Minibinder design against immunity protein 50 of a Paenibacillus polymorphic toxin system

Target sequence: MNITFTYKRTNKIIEGTLIYRKEDHSFDFEPMRSSDFTILIGYLNITFDSHTRAARQIWGLNSYDSWQHKTLQKTVSFKGDLLLDASIKIESGEAERIIEVDTWSTFYDKQSGWICIGHPECHLAEIAIEFASSTIAILENYTLKAIWLKPHFVT

Starting binder sequence: MKELIEEVKDALENSDPAESRRKFYRLKKSLGQEYKSNKKELSDEDVKEFFALLPQLMNKIAQ

Modelled complex:
Amino acid sequence: MNITFTYKRTNKIIEGTLIYRKEDHSFDFEPMRSSDFTILIGYLNITFDSHTRAARQIWGLNSYDSWQHKTLQKTVSFKGDLLLDASIKIESGEAERIIEVDTWSTFYDKQSGWICIGHPECHLAEIAIEFASSTIAILENYTLKAIWLKPHFVT
Amino acid sequence: MKELIEEVKDALENSDPAESRRKFYRLKKSLGQEYKSNKKELSDEDVKEFFALLPQLMNKIAQ
């Protein structure tokens, strides 16, 4: 399934704390908001509200053992909603996987604290949406190209 | 994965909100253990089913 997204500039985000728990190899978001369906990036979840089709938060598994260290240049983002495109048929209680992410790598910039899952190279045509605290989706031609995360690390 | 899926289903039926919070985090940790030990590929359909069900447990926590 080719999963596509749109966005809305709202100047608002889901506020909270993005956490990375090293012991569990996982991202968490606190407080978590209720959600109805999920889009999977490997074992990482983007969770969504079925009425608005807007992303709520990211949580799930992504092992730091696989992270590649890289100096990252973050694109300027706007605050808003990441929306699942209306043509994508997913109902409450369902999950779908983005197939393209099987080849994605995770890059970590220790100096800035930013993590990029996917394609870290910035292009002028890309749209960067911060939809939750420290959680940015990168779109190019309505296709998800990367997720940028700046978590609070805990052991 | 089949055991984790059944455990989520059981939790959805039988847990109050406080217990649902505890089970949510335990189930996520259990999946992490399966993921770390899986030299065996996990079934795509099982992973999708698990992640379709687990948010419902989270909704009991979040109200």

All structures and effects on binding described here were computed from a model's prediction of the interface, not measured.

The first candidate changed binder lysine 48 to valine, and predicted affinity held steady. In the binder's third helix, Lys48 had formed a salt bridge with target Glu96, whereas Val48 rested against target Ala95. Binder Gln56 also gained contact with target Gly93, and binder Lys36 lost its hydrogen bond to target His25. The starting design remained the running best.

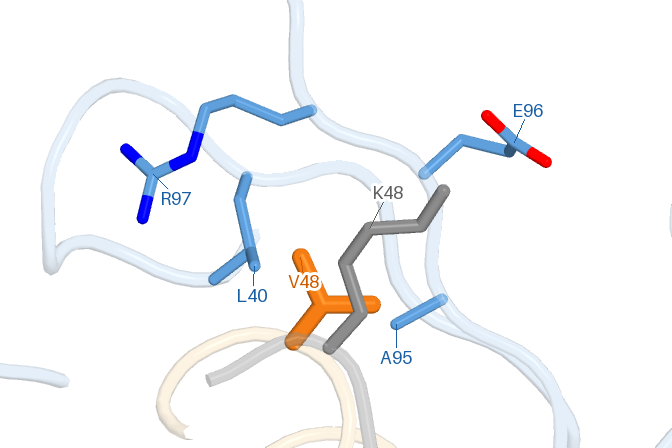
Lysine 48 (gray) to valine (orange), with target Leu40, Ala95, Glu96 and Arg97 in blue. The close-ups each come from a single predicted structure, whose polar contacts are dashed; the description keeps to bonds found in a majority of the models.

Mutating valine 47 to glutamate, asparagine 59 to arginine and alanine 62 to serine made predicted affinity fall sharply. Binder Val47 had lain against target Tyr43, and binder Asn59 had hydrogen-bonded to the backbone of target Ser35. Charged replacements may suit neither site, but the complex was too uncertain to show this.

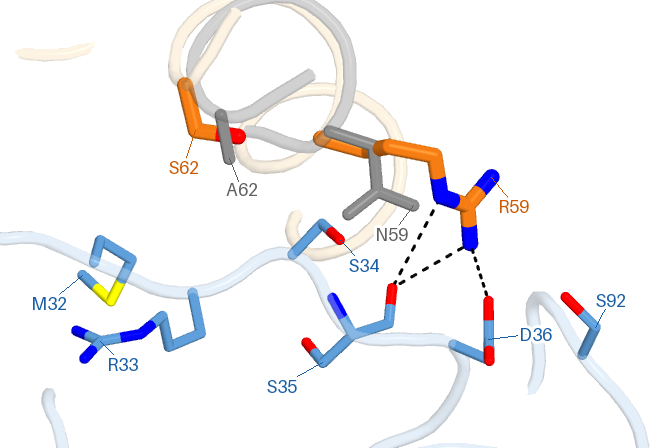
Asparagine 59 to arginine and alanine 62 to serine, near target Met32 through Asp36.

With leucine 31 to asparagine, lysine 36 to arginine and asparagine 38 to leucine, all in the second helix, predicted affinity fell. No reliable binding arrangement emerged. Binder Leu31 had touched target Leu61, so a polar residue there may have cost hydrophobic contact, although that mutation was not tested alone.

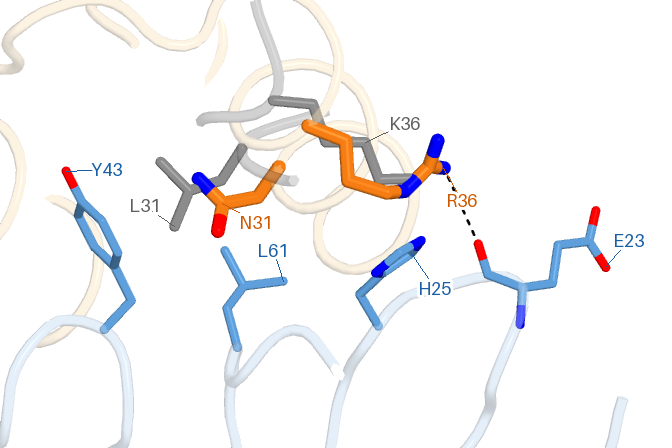
Lysine 36 to arginine and leucine 31 to asparagine, with target His25, Tyr43 and Leu61.

The next candidate combined tyrosine 35 to methionine, aspartate 44 to glutamine and leucine 54 to aspartate, and predicted affinity fell steeply. The original residues had met target Tyr43, Arg97 and Trp59, respectively. The new contacts were uncertain, but losing the charge opposite Arg97 and placing a carboxylate against the tryptophan were both plausible costs.

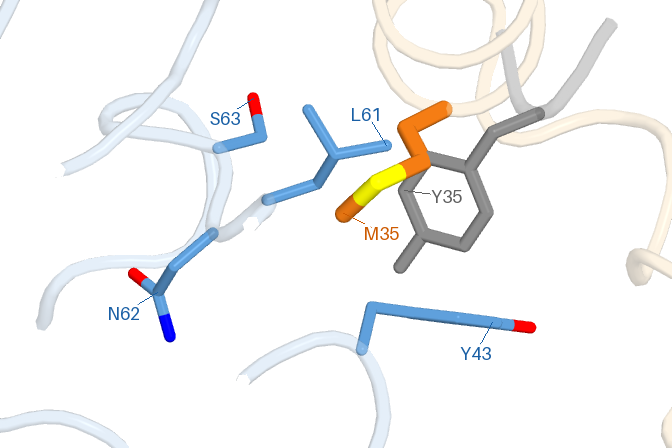
Tyrosine 35 to methionine, with target Tyr43, Leu61, Asn62 and Ser63.

Changing lysine 28 to tyrosine, lysine 29 to asparagine and lysine 48 to glutamate brought a large fall in predicted affinity. Binder Lys28 had paired with target Asp28, Lys29 with target Glu23 and Asp24, and Lys48 with target Glu96. The binder could no longer be placed reliably, perhaps because its charge no longer complemented these acidic residues.

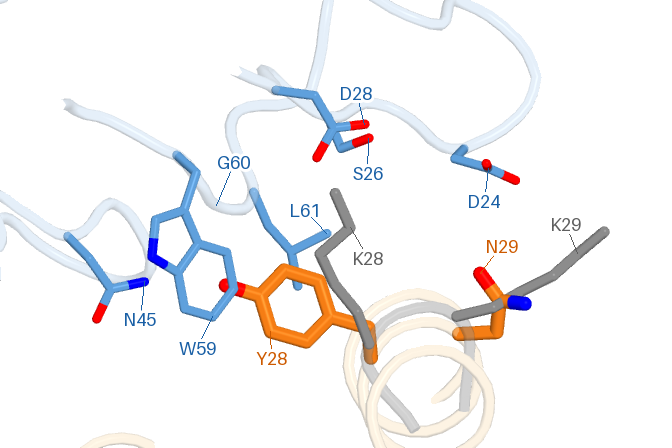
Lysine 28 to tyrosine and lysine 29 to asparagine, laid onto the earlier design's pose, with target Asp24, Asp28 and Trp59.

Alanine 62 to serine, tried alone, left predicted affinity about level. This loop residue had only grazed target Met32 and Ser34, and serine did likewise while also brushing target Arg33. The earlier fall involving this mutation therefore probably came from its companions.

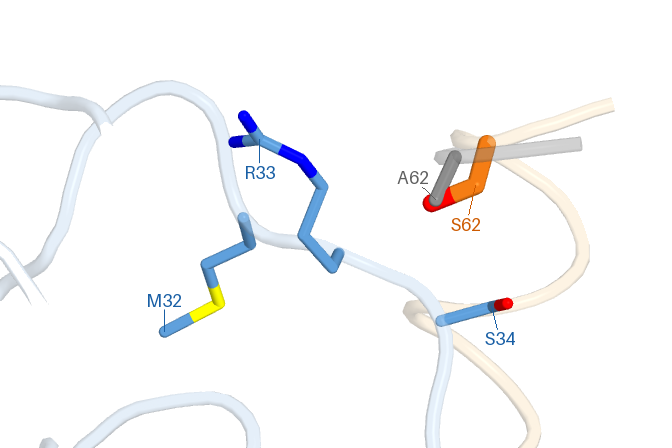
Alanine 62 to serine, beside target Met32, Arg33 and Ser34.

For lysine 28 to arginine, leucine 42 to phenylalanine and alanine 52 to leucine, predicted affinity fell. Binder Lys28 had contacted target Asp28 and Trp59, Leu42 target Tyr43, and Ala52 target Glu94. Every replacement was larger, so crowding was possible, but there was no dependable structure to confirm it.

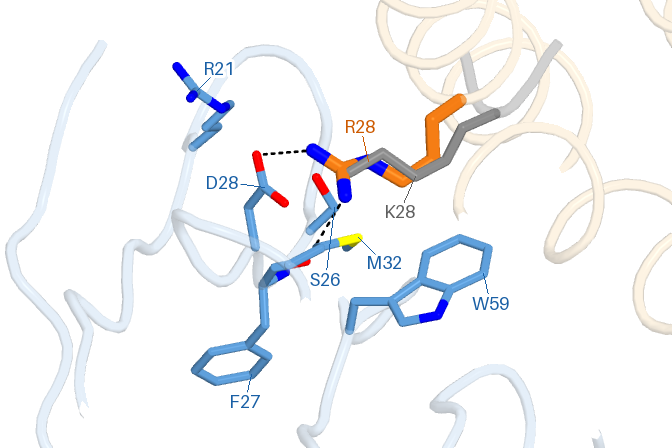
Lysine 28 to arginine, with target Ser26, Asp28 and Trp59.

On mutation of leucine 54 to tyrosine, predicted affinity fell. Leucine had sat against target Trp59 from the third helix, and with tyrosine the binder's placement became uncertain. The site may have little room for a long, rigid ring with a polar tip.

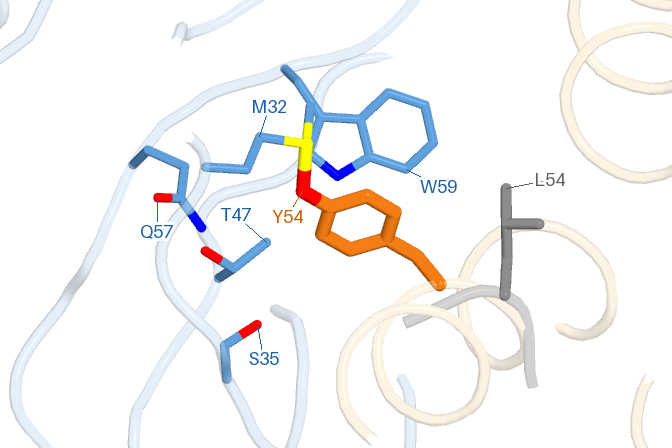
Leucine 54 to tyrosine, with target Met32, Gln57 and Trp59.

Together, lysine 36 to valine, aspartate 44 to glutamate and lysine 48 to leucine made little difference to predicted affinity. Binder Val36 touched target His25 without the former hydrogen bond, and Glu44 preserved the salt bridge to target Arg97. Binder Leu48 exchanged a salt bridge for packing against target Ala95 and Glu96, apparently an even trade.

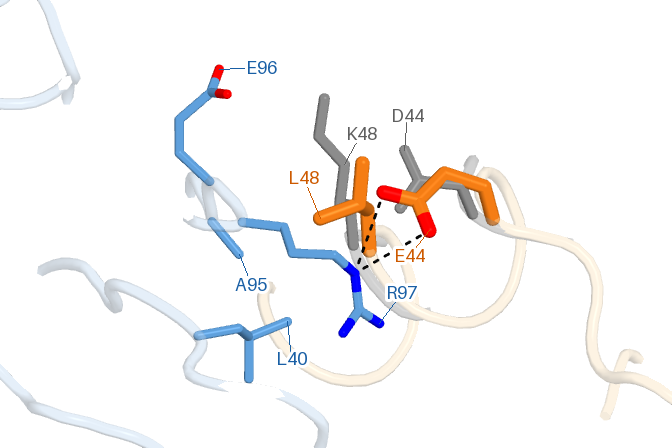
Lysine 48 to leucine and aspartate 44 to glutamate, with target Ala95, Glu96 and Arg97.

Phenylalanine 51 to proline caused predicted affinity to fall heavily. The ring had nestled among target Leu40, Tyr43, Asn45 and Trp59, and the mutant gave no trustworthy complex. Proline probably both removed this packing and disturbed the third helix, since it cannot donate a backbone hydrogen bond.

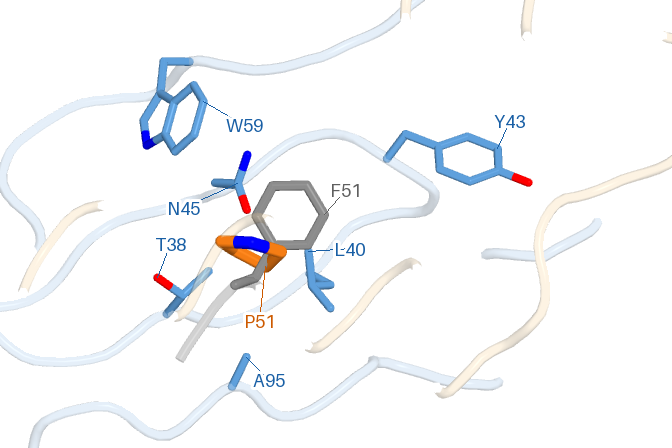
Phenylalanine 51 to proline, with target Leu40, Tyr43, Asn45 and Trp59.

With lysine 36 to valine alone, predicted affinity was essentially unchanged. Valine kept contact with target His25 but lost the hydrogen bond, suggesting that the bond contributed little. The running best was still the starting design.

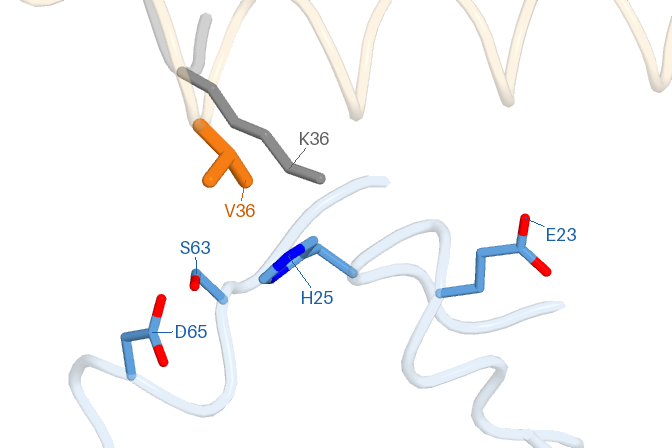
Lysine 36 to valine, with target Glu23, His25, Ser63 and Asp65.

Another candidate changed leucine 31 to phenylalanine, and predicted affinity rose sharply. Leucine had contacted target Leu61, while the broader ring also reached target Tyr43, probably covering this hydrophobic patch more fully. Elsewhere, binder Phe51 gained a backbone hydrogen bond to target Thr38, binder Pro55 met target Trp59, and binder Lys36 left target His25. This candidate became the running best.

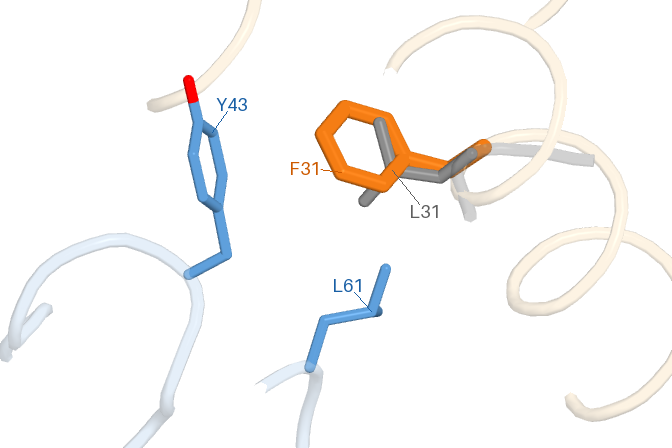
Leucine 31 to phenylalanine, with target Tyr43 and Leu61.

On that background, aspartate 44 to asparagine, alanine 52 to aspartate and leucine 54 to tyrosine produced a steep fall in predicted affinity. The mutations removed the charge facing target Arg97, put an acid beside target Glu94 and repeated the tyrosine next to target Trp59. Any could have contributed, and the modelled complex was too doubtful to separate them.

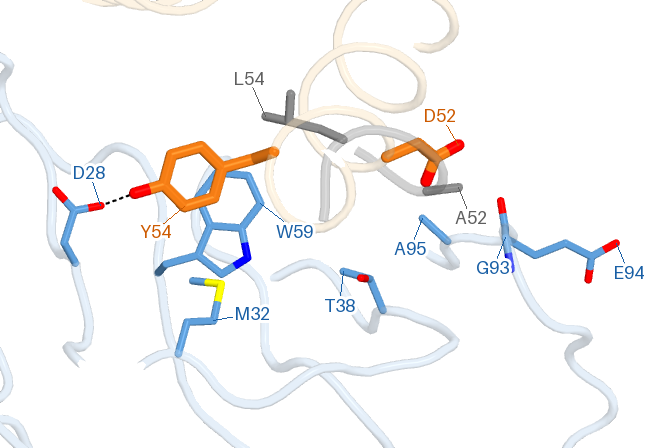
Leucine 54 to tyrosine and alanine 52 to aspartate, with target Trp59, Glu94 and Ala95.

After phenylalanine 24 to methionine, aspartate 44 to glutamate and asparagine 59 to serine, predicted affinity fell far below that of the running best. Binder Phe24 had touched target Met32 and Trp59, but methionine retained only Met32. Binder Glu44 and Ser59 preserved their predecessors' contacts, while Lys48 slipped off target Ala95. Lost aromatic packing was a plausible cause, though no candidate isolated it.

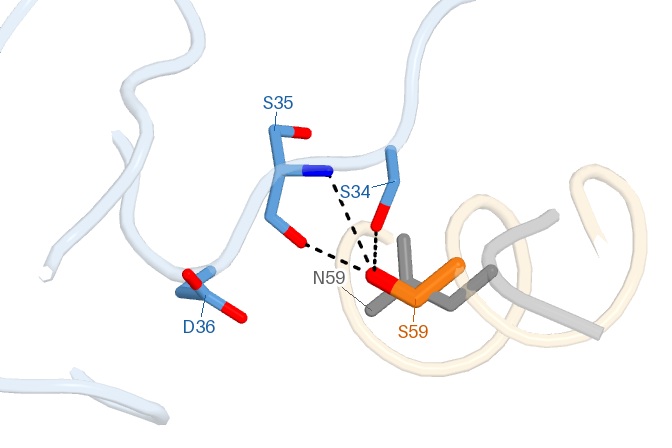
Asparagine 59 to serine, with target Ser34, Ser35 and Asp36.

Mutating lysine 48 to proline led to a large fall in predicted affinity. Proline lay against target Leu40 and Arg97 instead of Ala95 and Glu96. Binder Asp44 lost its salt bridge to target Arg97, and binder Phe51 its backbone bond to target Thr38. Because valine and leucine had been tolerated here, helix distortion was a likelier explanation than the missing charge.

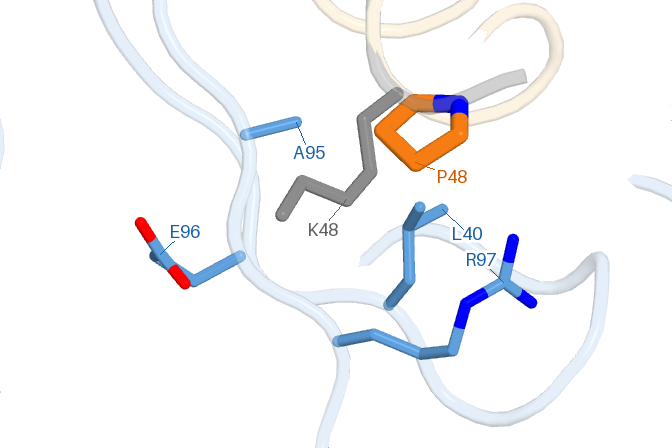
Lysine 48 to proline, with target Leu40, Ala95, Glu96 and Arg97.

With aspartate 44 to glutamate, lysine 48 to leucine and methionine 58 to arginine, predicted affinity rose. Binder Glu44 kept the bridge to target Arg97, and Leu48 leaned on target Glu96 and Arg97. Where methionine had touched only target Met32, arginine also reached target Trp59 and hydrogen-bonded to target Gln57 and the Arg33 backbone. Binder Tyr25 gained a hydrogen bond to target Glu30 and, like binder Ile61, met target Met32, while binder Phe51 lost its contacts with target Thr38, Asn45 and Trp59.

The mutations at 44 and 48 had appeared in a neutral candidate earlier, which hinted at a role for arginine's long, hydrogen-bonding side chain, but it was never tested alone. All three were carried into the new running best.

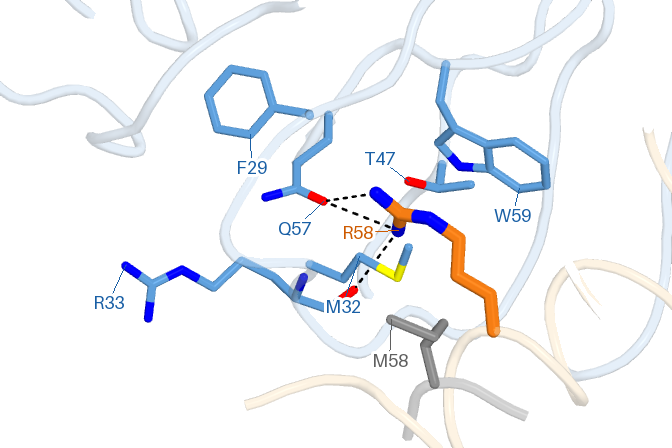
Methionine 58 to arginine, with target Met32, Arg33, Gln57 and Trp59.

Changing proline 55 to methionine made predicted affinity rise. Proline had touched only target Trp59, whereas methionine also extended across target Ser35, Asp36, Phe37, Thr38 and Thr47. Its flexible side chain probably filled space over these mostly strand residues, and removing proline may have steadied the third helix. Binder Phe51 gained contact with target Leu61, and binder Lys28 lost contact with target Trp59. The mutation was kept.

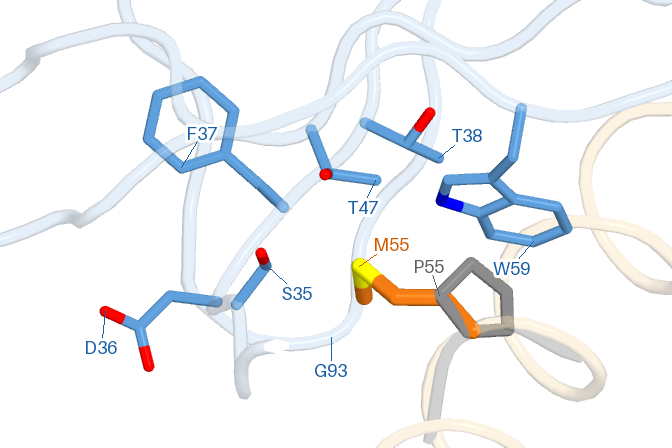
Proline 55 to methionine, with target Ser35 through Thr38, Thr47 and Trp59.

This candidate was the best overall, with predicted affinity far above the start and a confidently modelled interface. It differed from the starting binder by Phe31, Glu44, Leu48, Met55 and Arg58.

Final binder sequence: MKELIEEVKDALENSDPAESRRKFYRLKKSFGQEYKSNKKELSEEDVLEFFALLMQLRNKIAQ

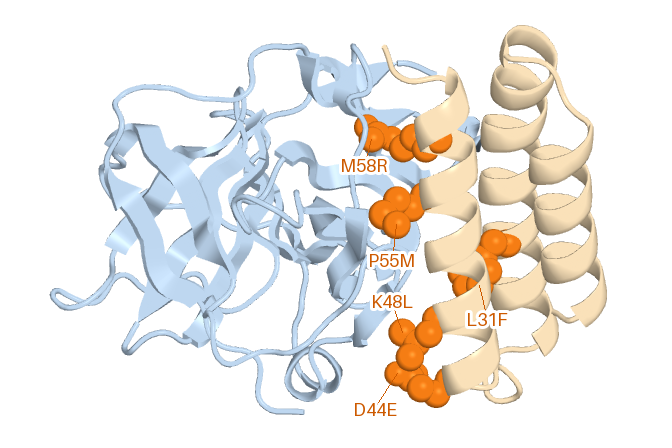
The final complex, with the target pale blue, the binder pale orange and side chains that differ from the start as orange spheres.

The predictions favored a binder whose second and third helices covered target Met32, Tyr43, Trp59 and Leu61 with hydrophobic side chains. Single mutations supported phenylalanine at binder positions 31 and 51, leucine at 54 and methionine at 55. Combined mutations suggested, less firmly, an aromatic ring at 24, arginine at 58 to reach the target's backbone and Gln57, lysines at 28 and 29 facing the target's acidic residues, and an acid at 44 opposite target Arg97. Binder positions 36, 48 and 62 tolerated some change. The predictions disfavored proline in the third helix and tyrosine at 54 and, more tentatively, polar replacements at 31 and acids at 47, 48, 52 or 54.